The target is CutA, a divalent-cation tolerance protein from Rhodospirillales. Its binding site spans helices, strands and loops, offering a binder exposed backbone, aromatic side chains and several glutamates.

Target sequence: MTEDSLCFVYITASSKGEANSIGELLVQQKLAACVNIFDEMTSIYRWQGKIEKSSEFVIIAKTHQLLVDDLCEKVKQIHSYECPCIVSIPVEGGNHEFLDWIGQQVIERK

The binder is a nanobody, numbered sequentially along its chain, and starts as: QVQLQQSGGGLVQAGGSLRLSCAASGRISSIRVVGWFRQAPGKEREFVGGINWVLNVPTYADSVRGRFTISRDDAKATVYLQMNSLKPEDTAVYYCATGKLRPGSNVLSSSAIWGQGTQVTVSS

Modelled complex:
Amino acid sequence: MTEDSLCFVYITASSKGEANSIGELLVQQKLAACVNIFDEMTSIYRWQGKIEKSSEFVIIAKTHQLLVDDLCEKVKQIHSYECPCIVSIPVEGGNHEFLDWIGQQVIERK
Amino acid sequence: QVQLQQSGGGLVQAGGSLRLSCAASGRISSIRVVGWFRQAPGKEREFVGGINWVLNVPTYADSVRGRFTISRDDAKATVYLQMNSLKPEDTAVYYCATGKLRPGSNVLSSSAIWGQGTQVTVSS
């Protein structure tokens, strides 16, 4: 438990509408301070021995590491995917005023 | 243990409209996605559109965008496919299905539950 353990959470979604709804929910529930939602991207992956290509949308949620489990459970409850990509990426530094702002906007954990 | 019952369908002239219904019963709380698919004779089944039931967010295949609309009636546990401006190439058996999607796709996982199918025929 550290107050400087901030992270980005990388989330993929099946549509722009789903990405928008997930992002709004995470900010509304203070599981993220803010989110960025990117336009359509190409995903390439192997599934059951086949190479598949599809379109997805990216959400980057900016939050505290202590909230990642709660964030992940919330997203899983509303996500269309059986196994959604929800992974954290630690923030090792940056604009301290922005990083402090992230911590102020999310649910306080002990 | 969700069951799906389809209704609607039939024969319609090009430019006409139809509404298909997909009513769910059983464990309604387990519903995540309801999708619409269609299969013409000799062709592979293709995605038409779907709705994230929990978020009430629809998605459409490019071939039907702007012409088809998906909505839900939460009280009746029913999803509707409103098909407008129908074309002969829309002729197919239409299926609804519920389940979760494979990551990165509009393909339902192997545990999906399928409705019985309904024929839509669009005459020129």
């Amino acid at each position: 438990m550290t107050e400087d353990s901030l992270c980005f959470v990388y989330i993929t979604a099946s549509s722009k509408g789903e990405a928008n709804s997930i992002g709004e929910l995470l900010v509304q529930q203070k599981l993220a301070a803010c989110v960025n939602i990117f336009d359509e991207m190409t995903s390439i992956y192997r599934w059951q021995g086949k190479i598949e290509k599809s379109s997805e949308f990216v959400i980057i949620a900016k939050t505290h590491q202590l909230l990642v489990d709660d964030l992940c459970e919330k997203v899983k409850q509303i996500h269309s995917y059986e196994c959604p990509c929800i992974v954290s990426i630690p923030v090792e530094g940056g604009n301290h005023e922005f990083l402090d702002w992230i911590g102020q906007q999310v649910i306080e954990r002990k | 243990q969700v069951q799906l019952q389809q209704s609607g369908g039939g024969l319609v002239q090009a430019g006409g409209s139809l509404r298909l219904s997909c009513a769910a019963s059983g464990r309604i709380s387990s519903i995540r996605v309801v999708g619409w698919f269609r299969q013409a004779p000799g062709k592979e089944r293709e995605f038409v559109g779907g709705i994230n039931w929990v978020l009430n967010v629809p998605t459409y295949a490019d071939s039907v965008r702007g012409r088809f609309t998906i909505s839900r009636d939460d009280a009746k546990a029913t999803v509707y496919l409103q098909m407008n401006s129908l074309k002969p190439e829309d002729t197919a058996v239409y299926y609804c299905a519920t389940g979760k999607l494979r990551p990165g796709s509009n393909v339902l996982s192997s545990s999906a539950i399928w409705g019985q199918g309904t024929q839509v025929t669009v005459s020129s």

All structures here are predicted, and every verdict on binding is computed from them rather than measured.

The first variant puts alanine in place of Val54, which rests on target Ile78, and isoleucine in place of Gly104, whose backbone hydrogen-bonds to target Ser54 and Tyr81. This variant is predicted to bind worse, so the starting design remains the current lead. Ala54 still meets Ile78, while Ile104 lies against target Tyr45 and Glu56 but loses the Tyr81 bond, suggesting that a side chain here displaces CDR3.

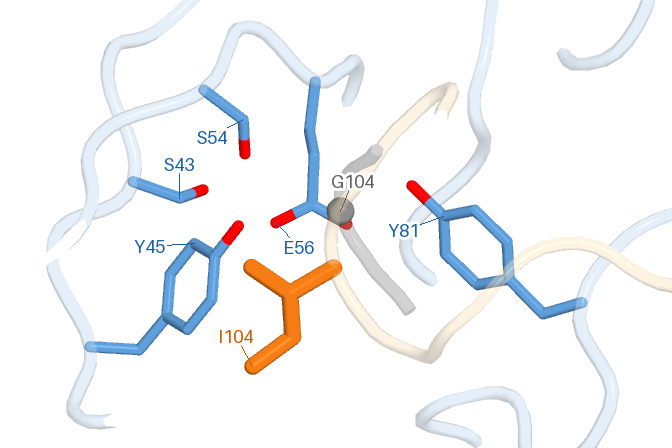
Isoleucine (orange) in place of Gly104 (gray), with target Tyr45, Ser54, Glu56 and Tyr81 in blue. Throughout, dashed lines are the polar contacts of just the one model drawn; the text follows the consensus of the predictions, so the two can differ.

Next come isoleucine in place of Val54, on target Ile78; arginine in place of Pro103, on target Tyr81 and Cys83; and aspartate in place of Ser110, which has no stable contact. The replacements leave predicted binding about unchanged and are not kept. Ile54 holds the same contact, Arg103 touches only Tyr81, and Asp110 finds no partner.

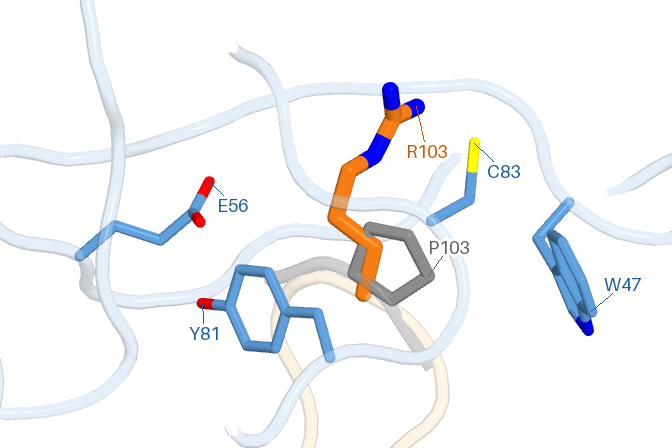
Arginine in place of Pro103, with target Trp47, Glu56, Tyr81 and Cys83.

Arginine in place of Pro103 is now paired with threonine in place of Ser105, which grazes target Tyr45, Ser54 and Tyr81. With these, the binder is expected to bind more tightly, and it becomes the current lead. Arg103 lies along target Tyr81, Pro84 and Cys85 and hydrogen-bonds to the Cys83 backbone, while Thr105 stays peripheral. That reach may explain the gain, although the same arginine brings none in the previous combination.

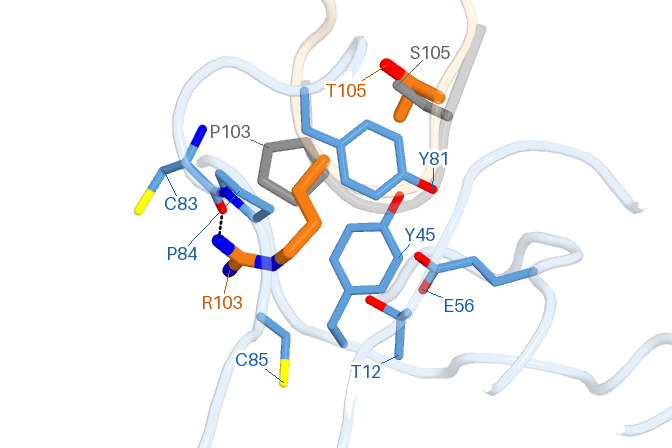
Arginine in place of Pro103 and threonine in place of Ser105, with target Tyr45, Tyr81, Cys83, Pro84 and Cys85.

Methionine goes in place of Arg102, which leans on target Trp47 and forms a salt bridge with Glu52, and tyrosine in place of Arg103, the partner of target Cys83. Once both are made, the modelled interaction is severely undermined. No reliable pose emerges; losing both positive charges beside an acidic surface is a plausible cause.

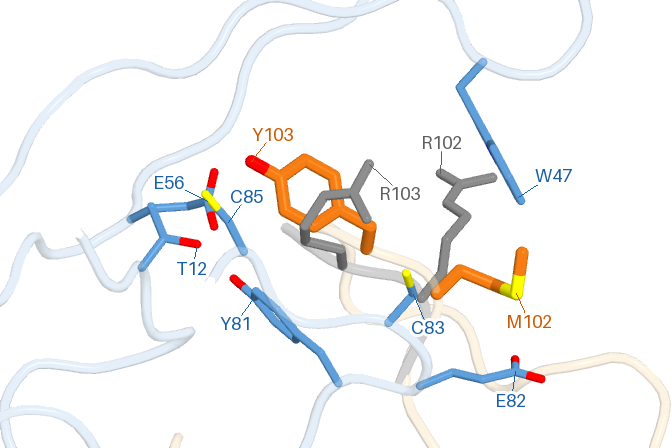
Methionine in place of Arg102 and tyrosine in place of Arg103, with target Trp47, Tyr81 and Cys83.

Another variant has phenylalanine in place of Leu55, which touches target Ser21 and Ile78, and asparagine in place of Leu101, which pairs backbone to backbone with target Ser80 and Glu82. In the prediction, this makes for a far worse binder. Its placement is uncertain, so crowding at 55 and lost nonpolar contact at 101 are only guesses.

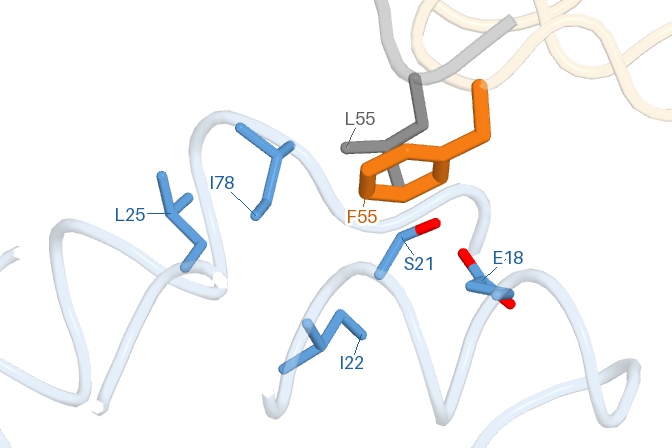
Phenylalanine in place of Leu55, with target Glu18, Ser21, Ile22 and Ile78.

Proline in place of Val54, on target Ile78, comes with leucine in place of Lys100, on target Glu82, and glutamate in place of Val107, which lacks a lasting contact. The computed verdict is a probable improvement, and all three enter the current lead. Pro54 keeps Ile78, Leu100 adds target Tyr81, and Glu107 stays free, while Arg32 and Arg103 give up packing against target His79 and Cys85 respectively. Leucine against the aromatic ring may help, but its share cannot be separated.

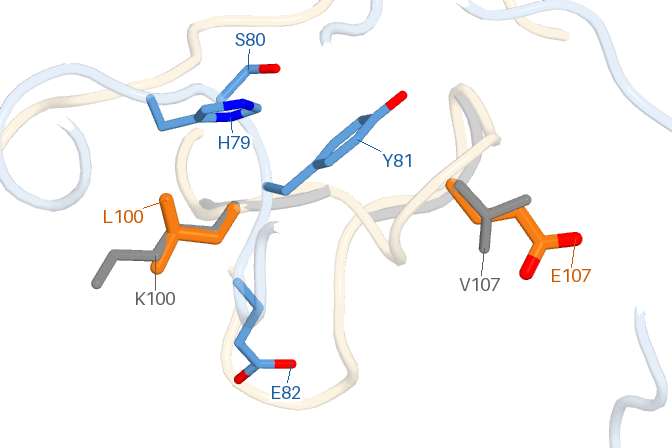
Leucine in place of Lys100 and glutamate in place of Val107, with target Ser80, Tyr81 and Glu82.

Aspartate goes in place of Asn52, which hydrogen-bonds to target Glu18 and the Ile78 backbone, and serine in place of Leu100, on target Tyr81 and Glu82. The variant is predicted to bind far worse. Asp52 bonds to the target's Ser80 backbone but sits close to Glu18, Ser100 loses Tyr81, and Arg32 loses its bond to target His79. Repulsion between the carboxylates probably compounds the reduced packing.

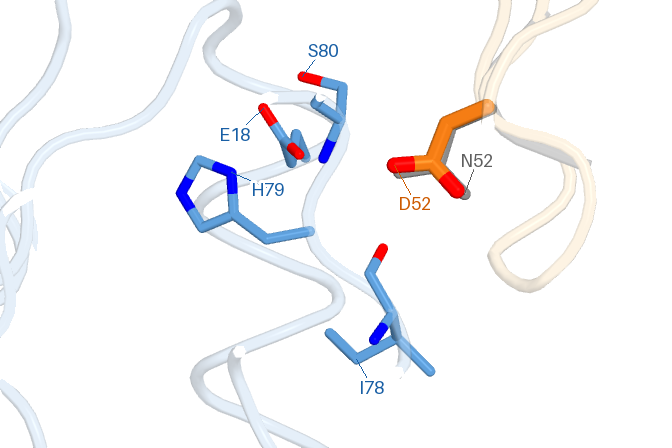
Aspartate in place of Asn52, with target Glu18, Ile78 and Ser80.

In CDR1, lysine goes in place of Arg32, which hydrogen-bonds to the backbone of target Lys76, Gln77 and His79; in CDR3, glycine goes in place of Leu101, on target Ser80. Together they greatly weaken predicted binding. Lys32 finds the target backbone at Lys76, His79 and Tyr81, but Gly101 abandons the backbone pairing, Leu100 loses its packing and Arg103 releases target Cys83. Glycine may leave this stretch too flexible.

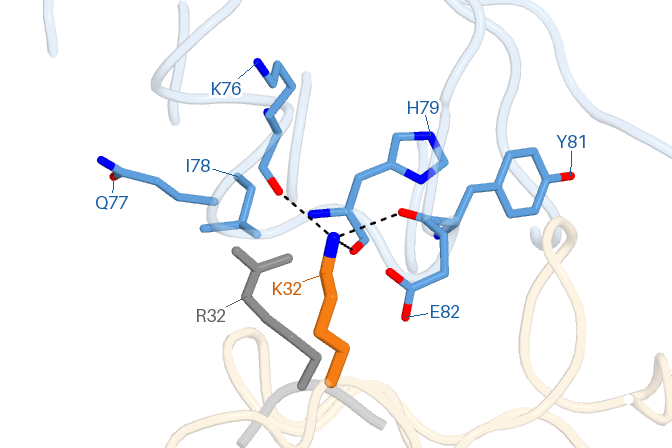
Lysine in place of Arg32, with target Lys76, Gln77, His79 and Tyr81.

Glutamate in place of the same backbone-binding Arg32 accompanies glutamine in place of Ser109, which only brushes target Glu82. With these, the binder is expected to bind much less tightly. It cannot be placed with confidence, but glutamate's inability to donate hydrogen bonds to backbone carbonyls is a likely factor.

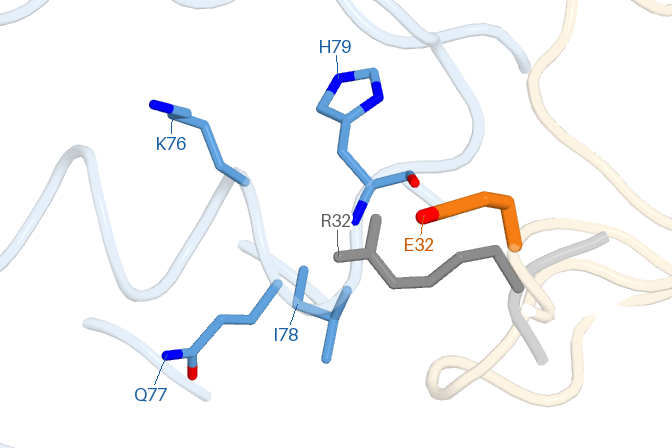
Glutamate in place of Arg32, overlaid on the earlier design's pose, with target Lys76, Gln77 and His79.

Phenylalanine goes in place of Pro54, on target Ile78, and arginine in place of Leu100, on target Tyr81 and Glu82. Once these are made, the predicted interaction is undermined. Both new residues keep those partners and Asn52 gains a bond to target Ser80, but Arg32 loses its bonds to target Lys76 and His79. The larger side chains may nudge it out of position.

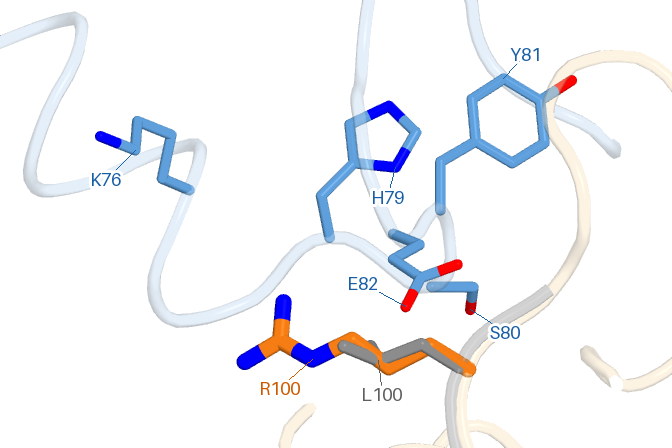
Arginine in place of Leu100, with target Lys76, His79, Tyr81 and Glu82.

A CDR3 variant combines threonine in place of backbone-paired Leu101, isoleucine in place of Arg102, the partner of target Glu52, and histidine in place of Gly104, bonded to target Ser54 and Tyr81. As modelled, this makes for a far worse binder. Thr101 and Ile102 both touch target Trp47, and His104 bonds to target Tyr45. The backbone pairing, salt bridge and Arg103's bond to target Cys83 disappear, suggesting that the loop has slipped.

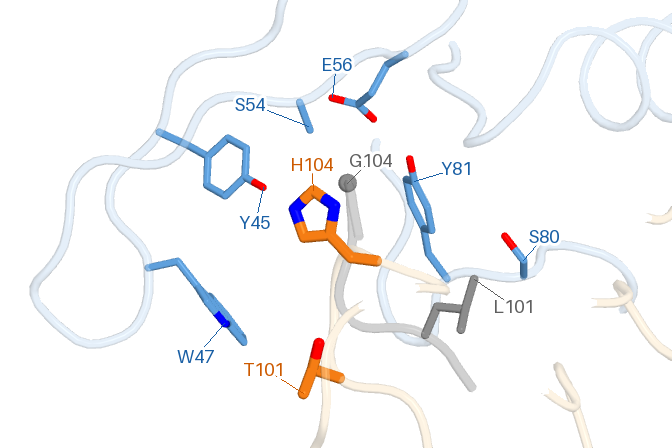
Histidine in place of Gly104 and threonine in place of Leu101, with target Tyr45, Trp47, Ser80 and Tyr81.

Tyrosine in place of Leu55, on target Ser21 and Ile78, joins proline in place of Gly104, beside target Ser54 and Tyr81. The prediction is a probable impairment, and a large one. Tyr55 adds target Glu18 and a bond to the Ile78 backbone, and Pro104 adds target Tyr45 and Glu56. However, Arg103 leaves target Tyr81 and Cys83 and takes Glu52 from Arg102, so the added contacts seem to cost CDR3 its arrangement.

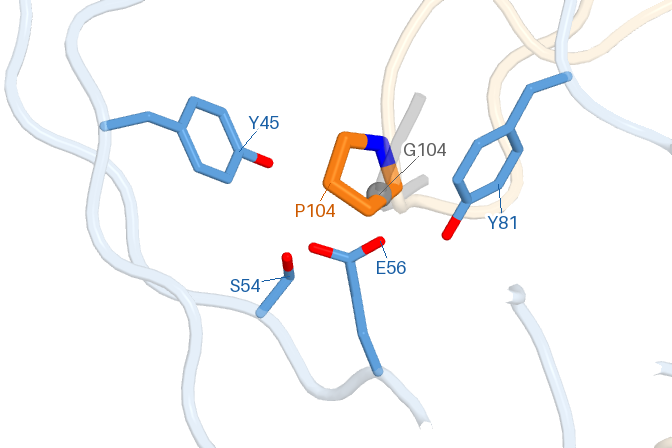
Proline in place of Gly104, with target Tyr45, Ser54, Glu56 and Tyr81.

Next are isoleucine in place of Leu55, on the target helices; methionine in place of Thr59, which skims target Ser15; and glutamate in place of Leu101, on target Ser80. The variant is expected to bind worse. Ile55 adds target Glu18, Met59 stays marginal, and Glu101 keeps the backbone pairing and adds a bond to Ser80, but Arg103 lets go of target Cys83. A negative charge may be unwelcome at this acidic site.

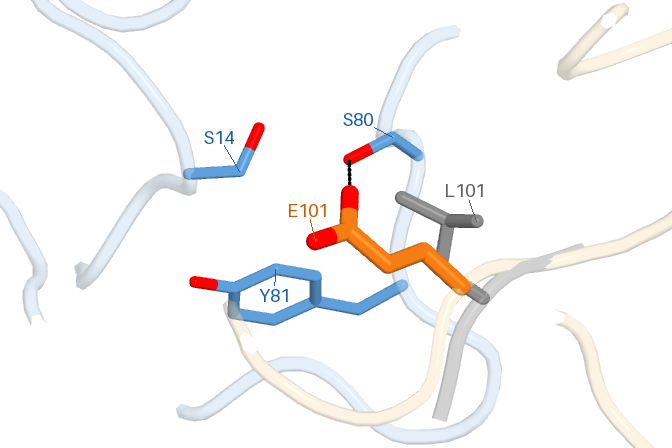
Glutamate in place of Leu101, with target Ser14, Ser80 and Tyr81.

Aspartate goes in place of Thr59, near target Ser15, and phenylalanine in place of Leu101, on target Ser80. The pair strengthens predicted binding and enters the current lead. Asp59 settles against Ser15, while Phe101 keeps the backbone pairing and adds target Tyr81. Leu100 also gains Ser80, and Arg103 regains target Cys85. The ring may seat CDR3 more snugly, though either replacement could be responsible.

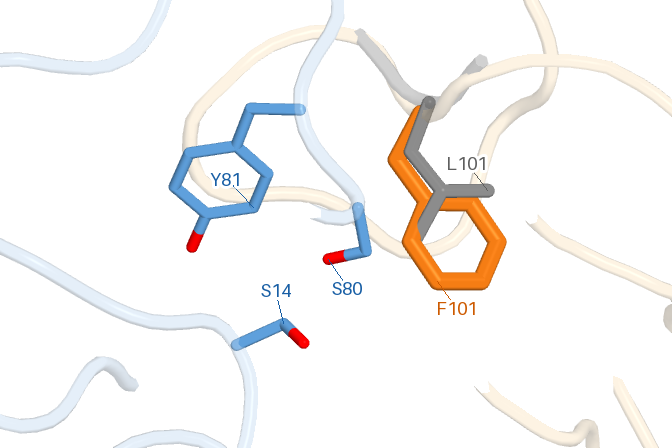
Phenylalanine in place of Leu101, with target Ser14, Ser80 and Tyr81.

Leucine in place of Asn52, bonded to target Glu18 and Ile78, comes with glutamine in place of Arg103, which reaches from target Tyr81 to Cys85. With these, the binder is expected to bind less tightly. Leu52 touches target Glu18 and Ser80, and Gln103 retains only Tyr81. The hydrogen bonds lost at both positions are the likely cost.

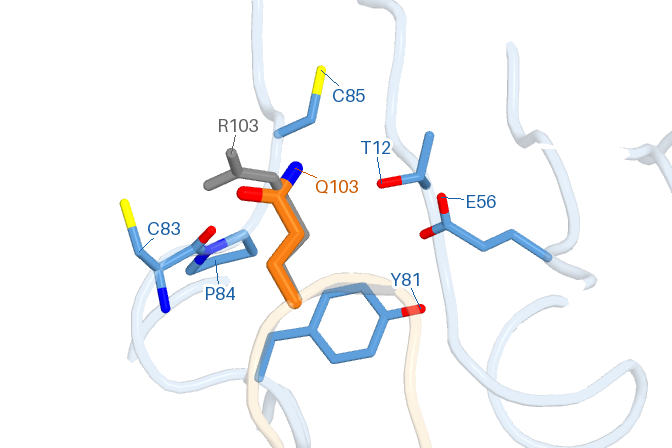
Glutamine in place of Arg103, with target Tyr81, Cys83, Pro84 and Cys85.

Arginine goes in place of Leu55, on target Ser21 and Ile78, and leucine returns in place of Phe101, on target Ser80 and Tyr81. Once both are made, the computed interaction is badly undermined, with no dependable pose. Since earlier leads accommodate Leu101, suspicion falls mainly on the long, charged arginine beside nonpolar Ile78.

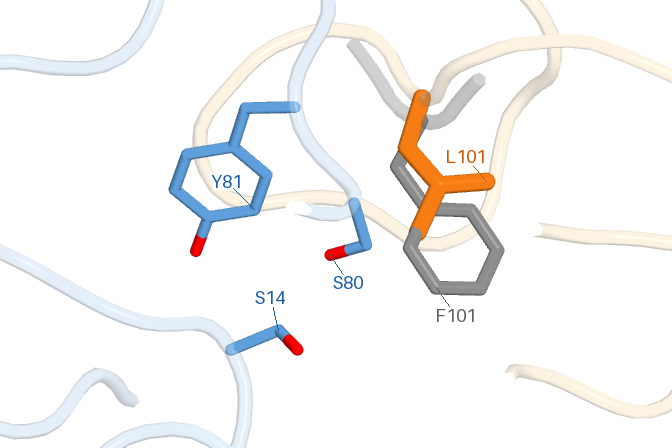
Leucine in place of Phe101, with target Ser14, Ser80 and Tyr81.

Tyrosine in place of Phe101, on target Ser80 and Tyr81, accompanies leucine in place of Gly104, bonded to target Ser54 and Tyr81. This is predicted to make a far worse binder. Tyr101 keeps its contacts and adds target Ser14, while Leu104 trades the Tyr81 bond for packing against target Tyr45 and Glu56. Arg102 loses its salt bridge and Arg103 leaves target Tyr81 and Cys83, again suggesting that bulk at 104 distorts the loop.

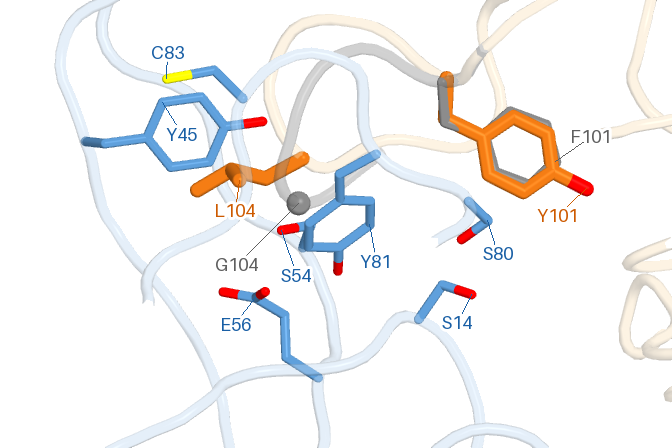
Tyrosine in place of Phe101 and leucine in place of Gly104, with target Ser14, Tyr45, Glu56 and Tyr81.

Glycine goes in place of Asn52, bonded to target Glu18 and Ile78, and isoleucine in place of Leu100, along target Ser80, Tyr81 and Glu82. The computed verdict is a probable severe impairment. No trustworthy structure explains it, though glycine necessarily forfeits the amide's hydrogen bonds.

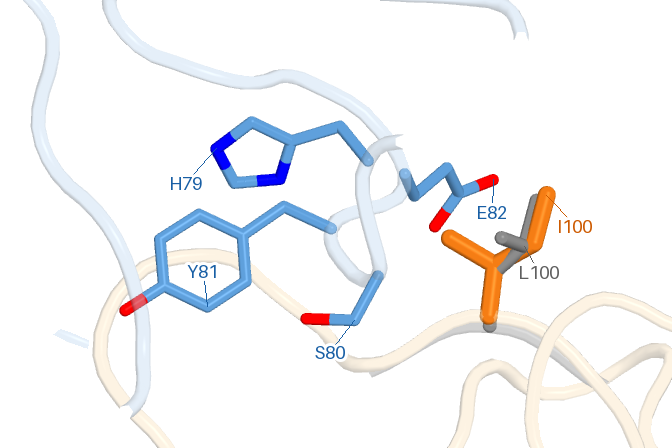
Isoleucine in place of Leu100, with target Ser80, Tyr81 and Glu82.

Leucine in place of Val57, on target Gly17, joins phenylalanine in place of Leu100, along target Ser80 to Glu82. The variant is predicted to bind worse. Leu57 adds target Glu18, Phe100 keeps its partners, and the Arg103 backbone bonds to target Tyr45. Yet Arg32 loses its bond to target His79, Phe101 its pairing with target Glu82, and Asp59 its contact with target Ser15, perhaps because the extra bulk shifts the binder.

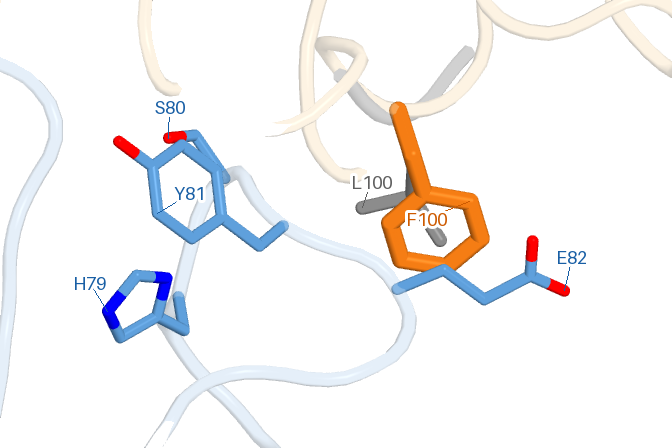
Phenylalanine in place of Leu100, with target His79, Ser80, Tyr81 and Glu82.

The best design overall carries Pro54, Asp59, Leu100, Phe101, Arg103, Thr105 and Glu107. It is predicted to bind far better than the starting nanobody, and its interface is modelled with confidence.

Final sequence: QVQLQQSGGGLVQAGGSLRLSCAASGRISSIRVVGWFRQAPGKEREFVGGINWPLNVPDYADSVRGRFTISRDDAKATVYLQMNSLKPEDTAVYYCATGLFRRGTNELSSSAIWGQGTQVTVSS

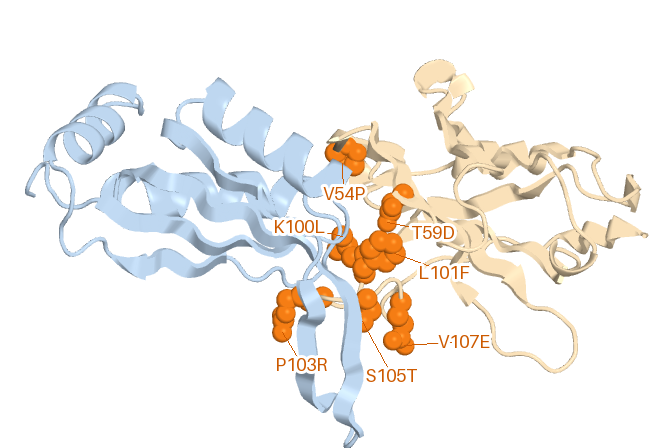
The final complex, with the target pale blue, the binder pale orange and side chains that differ from the start as orange spheres.

The predictions favor a binder that grips the target's backbone from Lys76 to Cys83. On the binder, that means arginine at 32 and asparagine at 52 to donate hydrogen bonds, and a hydrophobic residue at 101, phenylalanine in the best design, whose backbone pairs with target Ser80 and Glu82. Around it, they favor leucine at 100, arginine at 102 for target Trp47 and Glu52, arginine at 103 for target Tyr81 to Cys85, and glycine at 104. In CDR2, modest nonpolar side chains such as Pro54, Leu55 and Val57 suit the target helices.

The predictions disfavor acidic residues at binder positions 32, 52 and 101, aromatic or charged ones at 55, larger ones at 100, and every side chain tried at 104. Because replacements always come in combination, these preferences are inferences. New contacts repeatedly fail to help when the existing hydrogen bonds to the target's backbone are lost.